The target is a HIRAN domain-containing protein from Brevibacillus.

Target sequence: MGFISNILSIFGKKTRANADENVVNNFSEDYTDYEEWELLAVGVTFDNEDGTNRQTVLKRCNSGEEITLKRNTSKKYPNAVEIWSKHGQIGHISEKDAAELAPLIDRGKHILAAIKKITGGTNDKPTYGCVLSLQIIHRR

Starting nanobody, numbered sequentially along its chain: QVQLQESGGGLVQAGGSLRLSCVASGRSISLAIMVWFRQAPGKERKFVAAILSTLTAYAESVKGRFTISRDNAKNTVHLQMNSLKPEDTAVYYCHSLNGLIGESYWGKGTQVTVSS

Computed backbone of the complex, before any changes:
């Protein structure tokens, strides 16, 4: 446990700030190496443009798999961010989270994104869901 | 599962250079913290260098002499070692830690011997 913790501390990590803490983001990027975010996928039950269903895509997904965040905007959803696995689109980032995330993507921040956990798919909760883990890399 | 294989070690005179490689198989290392450690005889393994995405960090004793890099297309991490000193003599190990999912793996190590 101490060994892995020592490796994780090599780079300066900041957890996503809680909006309710009223913390001003005058935090200098010069001493934070990356931020870690945990997000829920939304829109996970709809069909994709190619006709595949997102639930079917999610059944093929596993924890630890890399995902891609893609901007696909409209007048109604100017901050829209799609979530794509190697098996197809699984959903979107929520409007609330996308408001914070989209500007970072548009500024060219390097973001490492992975599936943390696939939820559901049981008799009690048949609908699959997806928890994402993101690391937003600050250069320097 | 990830398997790591180091290569590029050997015998070199002081002041010389070596380039170590760590090739990963099984899973992509693009999301992992990749770390080089070294272990001299009778000593504990010590941190040498780490890379996460474009971020790098080095032990003070190797700064300016060693450079860590990664080639995600080949699923490989390198350690360029210049201006080698006898105290750099050790078995060098590659370590992979995916902190997003808590998985870690070690390579088998490659011997580096620096003679005076």
């Amino acid at each position: 446990m101490g060994f892995i913790s020592n490796i994780l501390s090599i780079f300066g990590k900041k957890t996503r700030a809680n909006a309710d803490e009223n913390v001003v983001n005058n935090f200098s990027e010069d001493y934070t190496d990356y931020e870690e975010w945990e997000l829920l996928a939304v829109g996970v039950t709809f069909d994709n443009e190619d006709g595949t269903n997102r639930q079917t895509v999610l059944k093929r997904c596993n924890s630890g798999e890399e995902i891609t965040l893609k901007r696909n905007t409209s007048k109604k959803y100017p901050n829209a961010v799609e979530i794509w696995s190697k098996h197809g689109q699984i959903g979107h980032i929520s409007e609330k989270d996308a408001a914070e995330l989209a500007p970072l993507i548009d500024r060219g921040k390097h973001i490492l994104a992975a599936i943390k956990k696939i939820t559901g798919g049981t008799n009690d909760k048949p609908t699959y869901g997806c928890v994402l883990s993101l690391q937003i890399i600050h250069r320097r | 599962q990830v398997q790591l294989q180091e290569s590029g070690g050997g015998l070199v005179q002081a002041g010389g250079s070596l380039r170590l490689s760590c090739v990963a198989s099984g899973r992509s290392i693009s999301l992992a913290i990749m770390v080089w450690f070294r272990q001299a005889p009778g000593k504990e393994r010590k941190f040498v260098a780490a890379i996460l995405s474009t971020l790098t960090a080095y032990a003070e004793s190797v700064k300016g002499r060693f450079t860590i890099s990664r080639d995600n297309a080949k699923n490989t991490v390198h350690l360029q070692m210049n201006s080698l000193k006898p105290e750099d003599t050790a078995v060098y190990y590659c370590h992979s830690l995916n902190g997003l999912i808590g998985e870690s793996y070690w390579g088998k190590g490659t011997q580096v011997t620096v003679s005076s």

All structures and binding effects here are computed by a model rather than measured.

What's the likely effect of Leu31→Asn, Ile51→Leu and Leu100→Met in the nanobody? Likely a large loss in binding, so the starting sequence remains the working design. Before the change, Leu31 in CDR1 rests against the target's Glu66 and Leu112, Leu100 in CDR3 meets target Ser133 and Gln135, and Ile51 in CDR2 only grazes target Phe11. The variant cannot be placed reliably on the target. Polar asparagine may be a poor partner for Leu112, but the three substitutions are not tested separately.

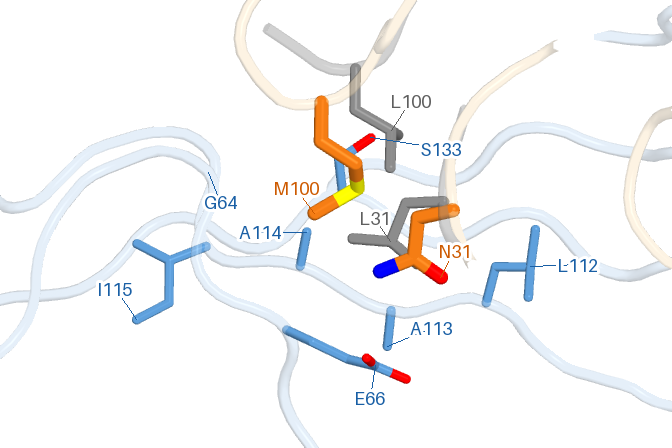
Leu100→Met and Leu31→Asn, overlaid on the earlier pose near target Glu66, Leu112 and Ser133, with old side chains in gray, new ones in orange and target residues in blue. Throughout, dashed lines are the polar contacts of just the one model drawn; the text goes by what most predictions agree on, which may be fewer bonds.

Do Ser53→Asp and Ile101→Thr reduce binding to the target? No, they are predicted to increase it, and both enter the working design. In CDR2, Asp53 keeps the serine's hydrogen bond to target His110 and its contacts with target Leu112 and Ile137, and now also presses against the histidine. A carboxylate is a good hydrogen-bond acceptor, which may suit that neighbor. In CDR3, Thr101 loosens the contact that isoleucine makes with target Gly64. The contacts point toward Asp53, though the credit belongs to the pair.

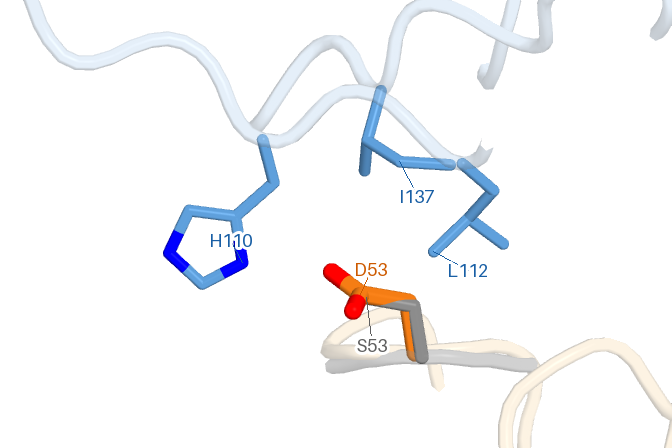
Ser53→Asp beside target His110, Leu112 and Ile137.

Briefly: Ala50→Ser, Ile51→Ser and Asp53→Ser, and binding? They are predicted to impair it severely and are dropped. No dependable pose emerges. In the working design, Ala50 of CDR2 sits against target Ile10 and Phe11, where a hydroxyl would be awkward to bury, and Ile51 hardly reaches the target. Since the starting nanobody has a defined pose with Ser53, that reversal alone seems unlikely to explain the loss.

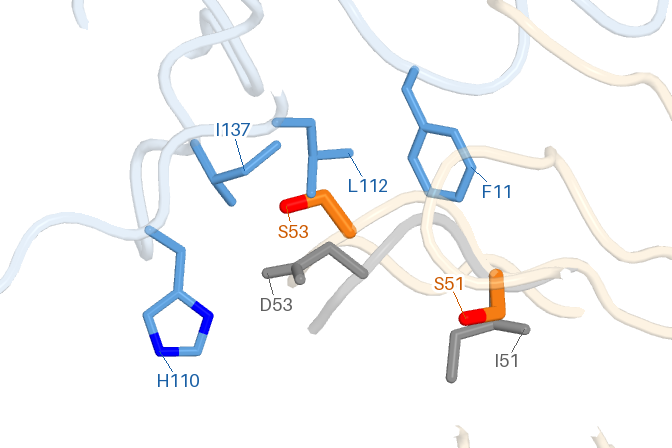
Asp53→Ser and Ile51→Ser, overlaid on the earlier pose near target Phe11, His110, Leu112 and Ile137.

Is Thr54→Ile predicted to improve on the working design? Yes, it is an improvement, and it is kept. Threonine at this CDR2 position only brushes target His110, Ile137 and Arg139, whereas isoleucine settles against all three. Both side chains branch close to the backbone, but isoleucine is longer and wholly nonpolar, so it probably fits better against Ile137 and the hydrocarbon stretch of the arginine. As the only substitution, it accounts for the gain.

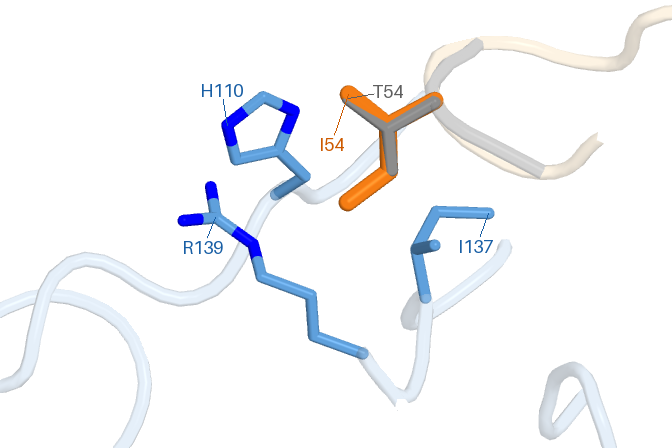
Thr54→Ile beside target His110, Ile137 and Arg139.

What's the likely effect of Leu31→Ser and Leu55→Phe? Likely a steep loss in binding, and neither is adopted. The model finds no convincing placement. Serine removes most of the side chain that covers target Leu112, while phenylalanine puts a rigid ring where Leu55 of CDR2 fits among target Phe11, Asp33 and Ile137. Lost packing, crowding or both could be responsible.

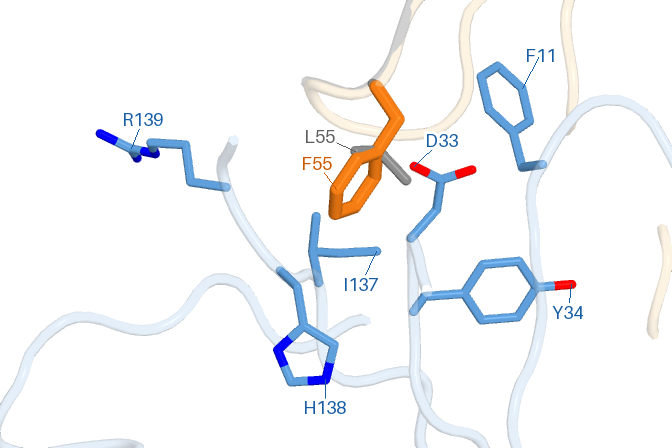
Leu55→Phe, overlaid on the earlier pose near target Phe11, Asp33, Tyr34 and Ile137.

Do Ser28→Trp, Ser30→Leu and Thr56→Ser reduce binding? Yes, they are predicted to reduce it, and the working design stands. In CDR1, Ser30 donates a hydrogen bond to target Glu66. Leucine cannot, and only skims Glu66 and Leu112. Trp28 finds no lasting contact where serine lightly touches Glu66, and Ser56 in CDR2 stays marginal, near target Phe11 and Arg140. The nanobody's Leu31 gains a contact with target Ala114, but the lost hydrogen bond may matter more.

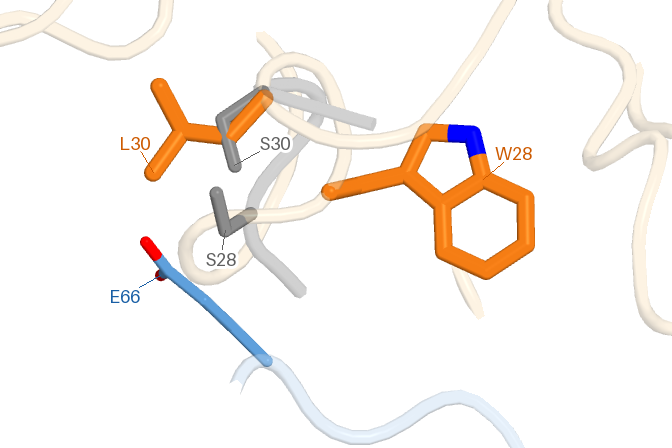
Ser30→Leu and Ser28→Trp beside target Glu66.

Briefly: Leu31→Asn, Ile33→Phe and Ile54→Thr, and binding? They are expected to impair it greatly and are set aside. This design has no trustworthy pose. It undoes the earlier gain at position 54 and again puts a polar group next to target Leu112. It also enlarges Ile33 of CDR1, which lies against Ile7 and Leu8 on the target's N-terminal helix, where a ring may not fit. The share of each is unknown.

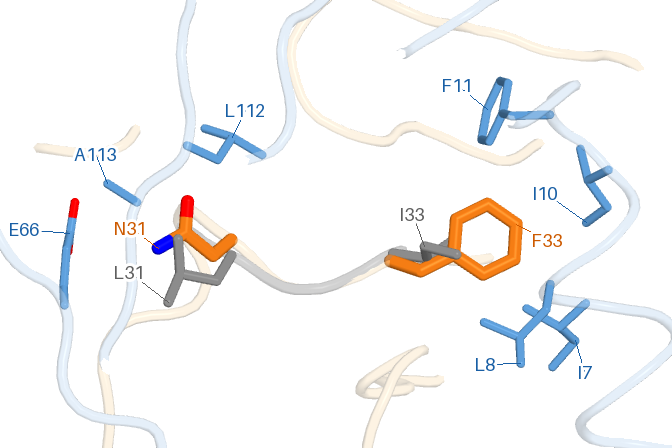
Ile33→Phe and Leu31→Asn, overlaid on the earlier pose near target Ile7, Leu8, Glu66 and Leu112.

Is the design with Leu52→Val, Ile54→Asn and Gly102→Asn predicted to be an improvement? No, it is a long step backward and is discarded. Its position on the target is uncertain. Leu52 in CDR2 spans target Phe11, Tyr34 and Leu112, a reach that the shorter valine may lack. Asn54 gives up nonpolar surface facing target Ile137, while Gly102 in CDR3 has only a faint contact with target Ile4 to lose. The CDR2 substitutions are therefore the likelier causes.

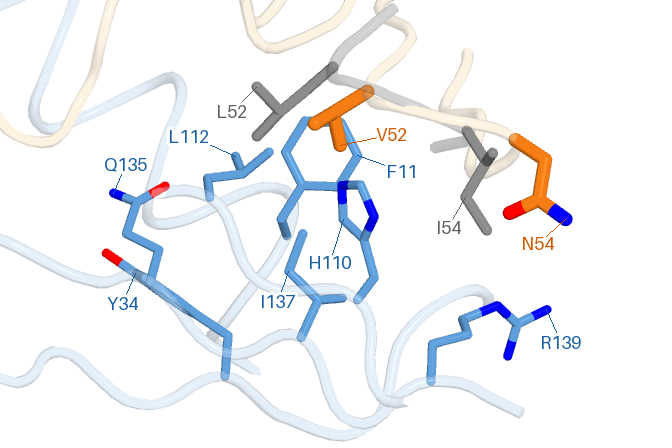
Leu52→Val and Ile54→Asn near target Phe11, Tyr34, Leu112, Ile137 and Arg139.

What's the likely effect of Leu97→Tyr? Likely a loss in binding, so leucine stays. Tyrosine at this CDR3 position meets the same target residues as leucine, namely Ile4, Ile7 and Leu8, but the nanobody's Ile33 loses its contact with Leu8. The bulkier ring may disturb the way positions 33 and 97 share the helix.

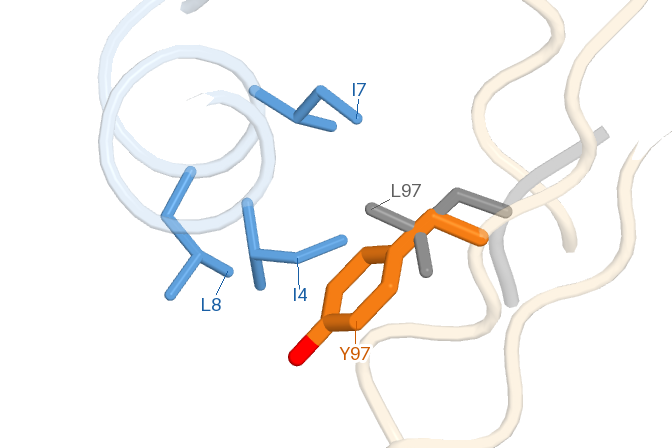
Leu97→Tyr beside target Ile4, Ile7 and Leu8.

Do Leu31→Phe and Leu97→Phe reduce binding? Yes, a reduction is predicted, and neither is carried forward. Phe31 retains target Glu66 and Leu112 and adds Ala113. Phe97 retains the three helix contacts, yet the nanobody's Ile33 again parts from target Leu8. Seeing this with both aromatic residues suggests that the trouble at position 97 is the ring rather than tyrosine's hydroxyl. The effect of Phe31 alone remains open.

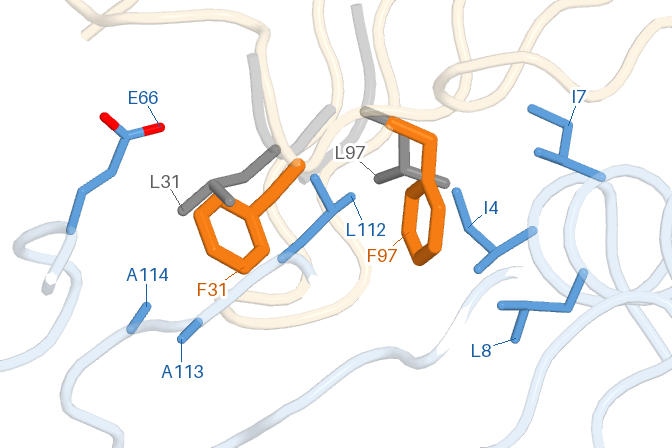
Leu31→Phe and Leu97→Phe near target Ile4, Ile7, Leu8, Glu66, Leu112 and Ala113.

Briefly: Leu52→Ala and binding? It is predicted to impair it sharply, and leucine is retained. This single substitution leaves the model without a reliable pose. Alanine's methyl group probably cannot fill the space among target Phe11, Tyr34 and Leu112. That agrees with the earlier design containing valine and marks Leu52 as a likely anchor.

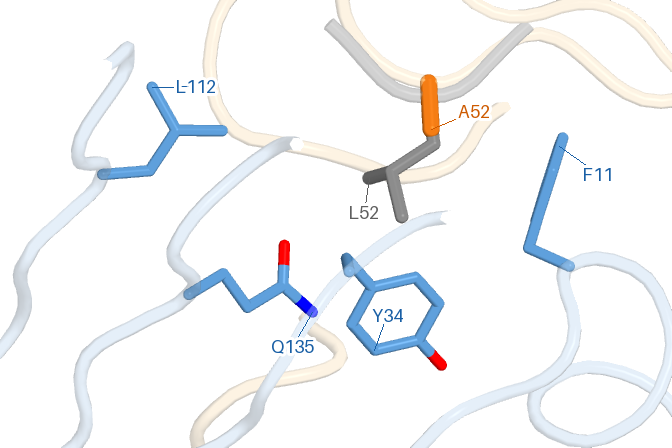
Leu52→Ala near target Phe11, Tyr34 and Leu112.

Are Ser30→Asn, Leu100→Val and Gly102→Ala predicted to improve on the working design? Yes, they are a step forward, and all three are kept. Unlike the leucine tried earlier, Asn30 preserves the hydrogen bond to target Glu66. Leu100 by now lies against target Lys116 and Ser133, and valine keeps only Lys116, while Ala102 has no stable contact. Elsewhere, the nanobody's Arg27 gains a hydrogen bond to the backbone of target Gly64, and its His95 regains contact with target Ile7. The benefit may come from a subtle resettling of the loops, and no single substitution can claim it.

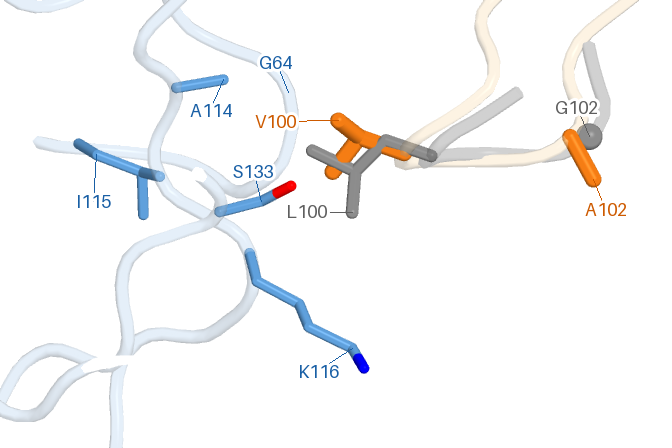
Leu100→Val and Gly102→Ala near target Gly64, Lys116 and Ser133.

What's the likely effect of Leu31→Asn, Ile54→Tyr and Leu55→Ile? Likely a major loss in binding, leaving the working design unchanged. The nanobody shifts on the target. Asn31 only grazes target Leu112 and Gln135, Tyr54 loses isoleucine's hold on target Ile137 and Arg139, and Ile55 keeps target Phe11 but not Asp33 or Ile137. The nanobody's Ile33 picks up Phe11, while its Arg27 loses the hydrogen bond. Weakened packing around Leu112 and Ile137 plausibly explains the loss.

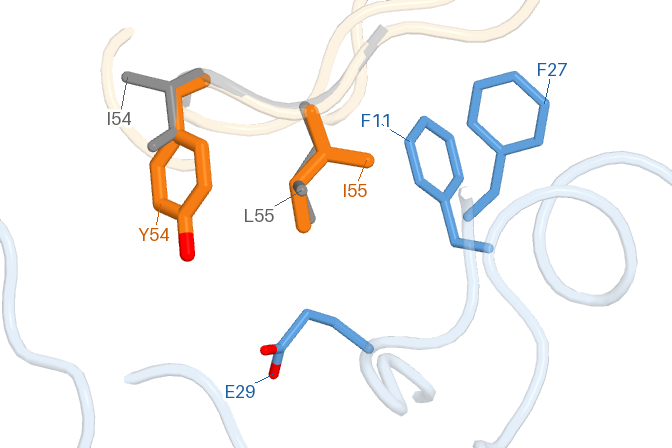
Leu55→Ile and Ile54→Tyr near target Phe11, Phe27 and Glu29, with the earlier nanobody overlaid on the new pose.

Do Leu97→Glu and Asn98→Gln reduce binding? Yes, they are predicted to reduce it greatly, and both are left behind. Of leucine's three partners on the target helix, Glu97 keeps only Ile7, and the nanobody's framework Trp106 loses target Phe3. Gln98 gives up just a glancing contact with target Gly64. Placing a charge against this oily surface is the more probable cause.

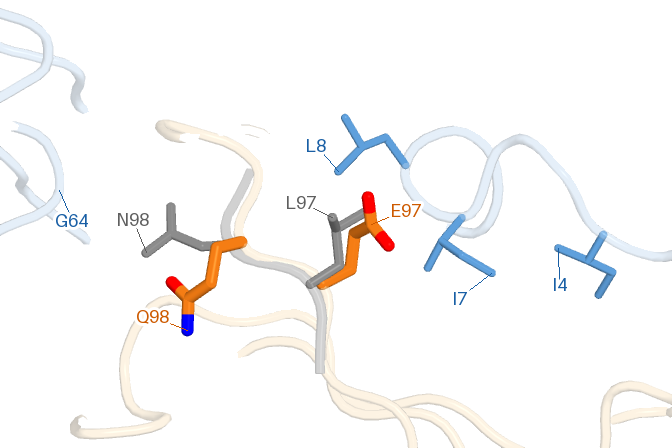
Leu97→Glu and Asn98→Gln near target Ile4, Ile7, Leu8 and Gly64.

Briefly: Arg27→Thr and Ile51→Leu, and binding? No real effect is predicted, so the working design is kept as it is. Thr27 in CDR1 loses the hydrogen bond to the backbone of target Gly64, suggesting that this bond is dispensable. Leu51, like isoleucine, scarcely meets target Phe11. Its apparent tolerance here points to the other two substitutions as the problem in the first design.

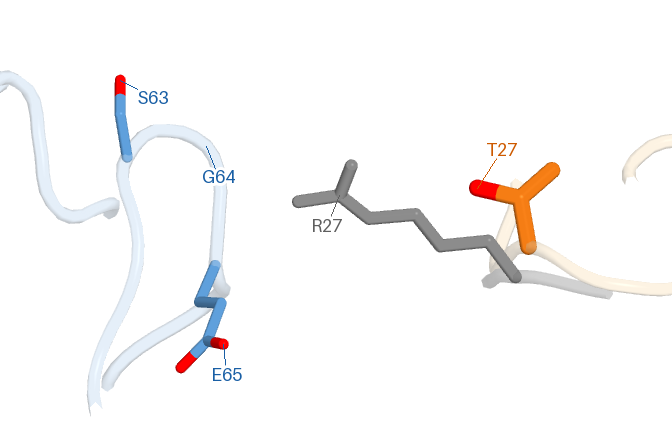
Arg27→Thr beside target Ser63, Gly64 and Glu65.

The best design overall carries Ser30→Asn, Ser53→Asp, Thr54→Ile, Leu100→Val, Ile101→Thr and Gly102→Ala. It is predicted to bind far better than the starting nanobody, with a confidently modelled interface.

Final sequence: QVQLQESGGGLVQAGGSLRLSCVASGRSINLAIMVWFRQAPGKERKFVAAILDILTAYAESVKGRFTISRDNAKNTVHLQMNSLKPEDTAVYYCHSLNGVTAESYWGKGTQVTVSS

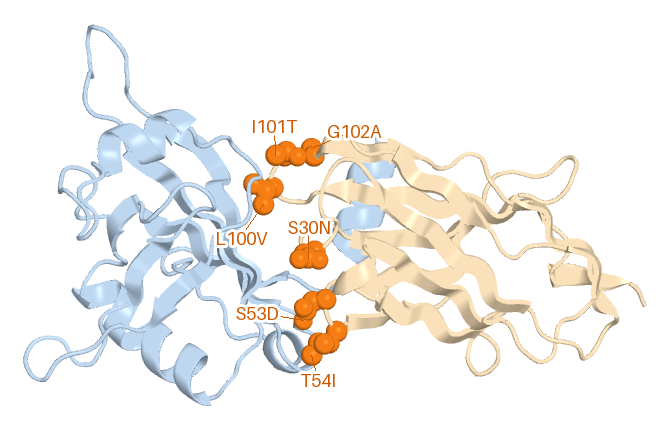
The whole final complex, with the target in pale blue, the nanobody in pale orange and side chains that differ from the start as orange spheres.

For this target, the predictions favor a closely fitted, mostly nonpolar surface. The target's N-terminal stretch from Phe3 to Phe11 is covered by the nanobody's Ile33, Ala50, Ala57, His95 and Leu97, together with framework Phe37, Phe47 and Trp106. Most of these are never varied, but position 97 does better with leucine than with an aromatic ring. Nanobody Leu52 appears essential among target Phe11, Tyr34 and Leu112, and isoleucine beats threonine at position 54, beside target Ile137 and Arg139. Leu31 and Leu55 are worth keeping, although the evidence comes only from combined substitutions.

The favored polar contacts are a hydrogen-bond donor at nanobody position 30, serine or asparagine, facing target Glu66, and aspartate at position 53 facing target His110. Positions 27 and 51 seem more forgiving. The predictions argue against shrinking Leu52, putting a ring or a negative charge at position 97, and trading the nonpolar side chains at positions 31, 50 and 54 for polar ones.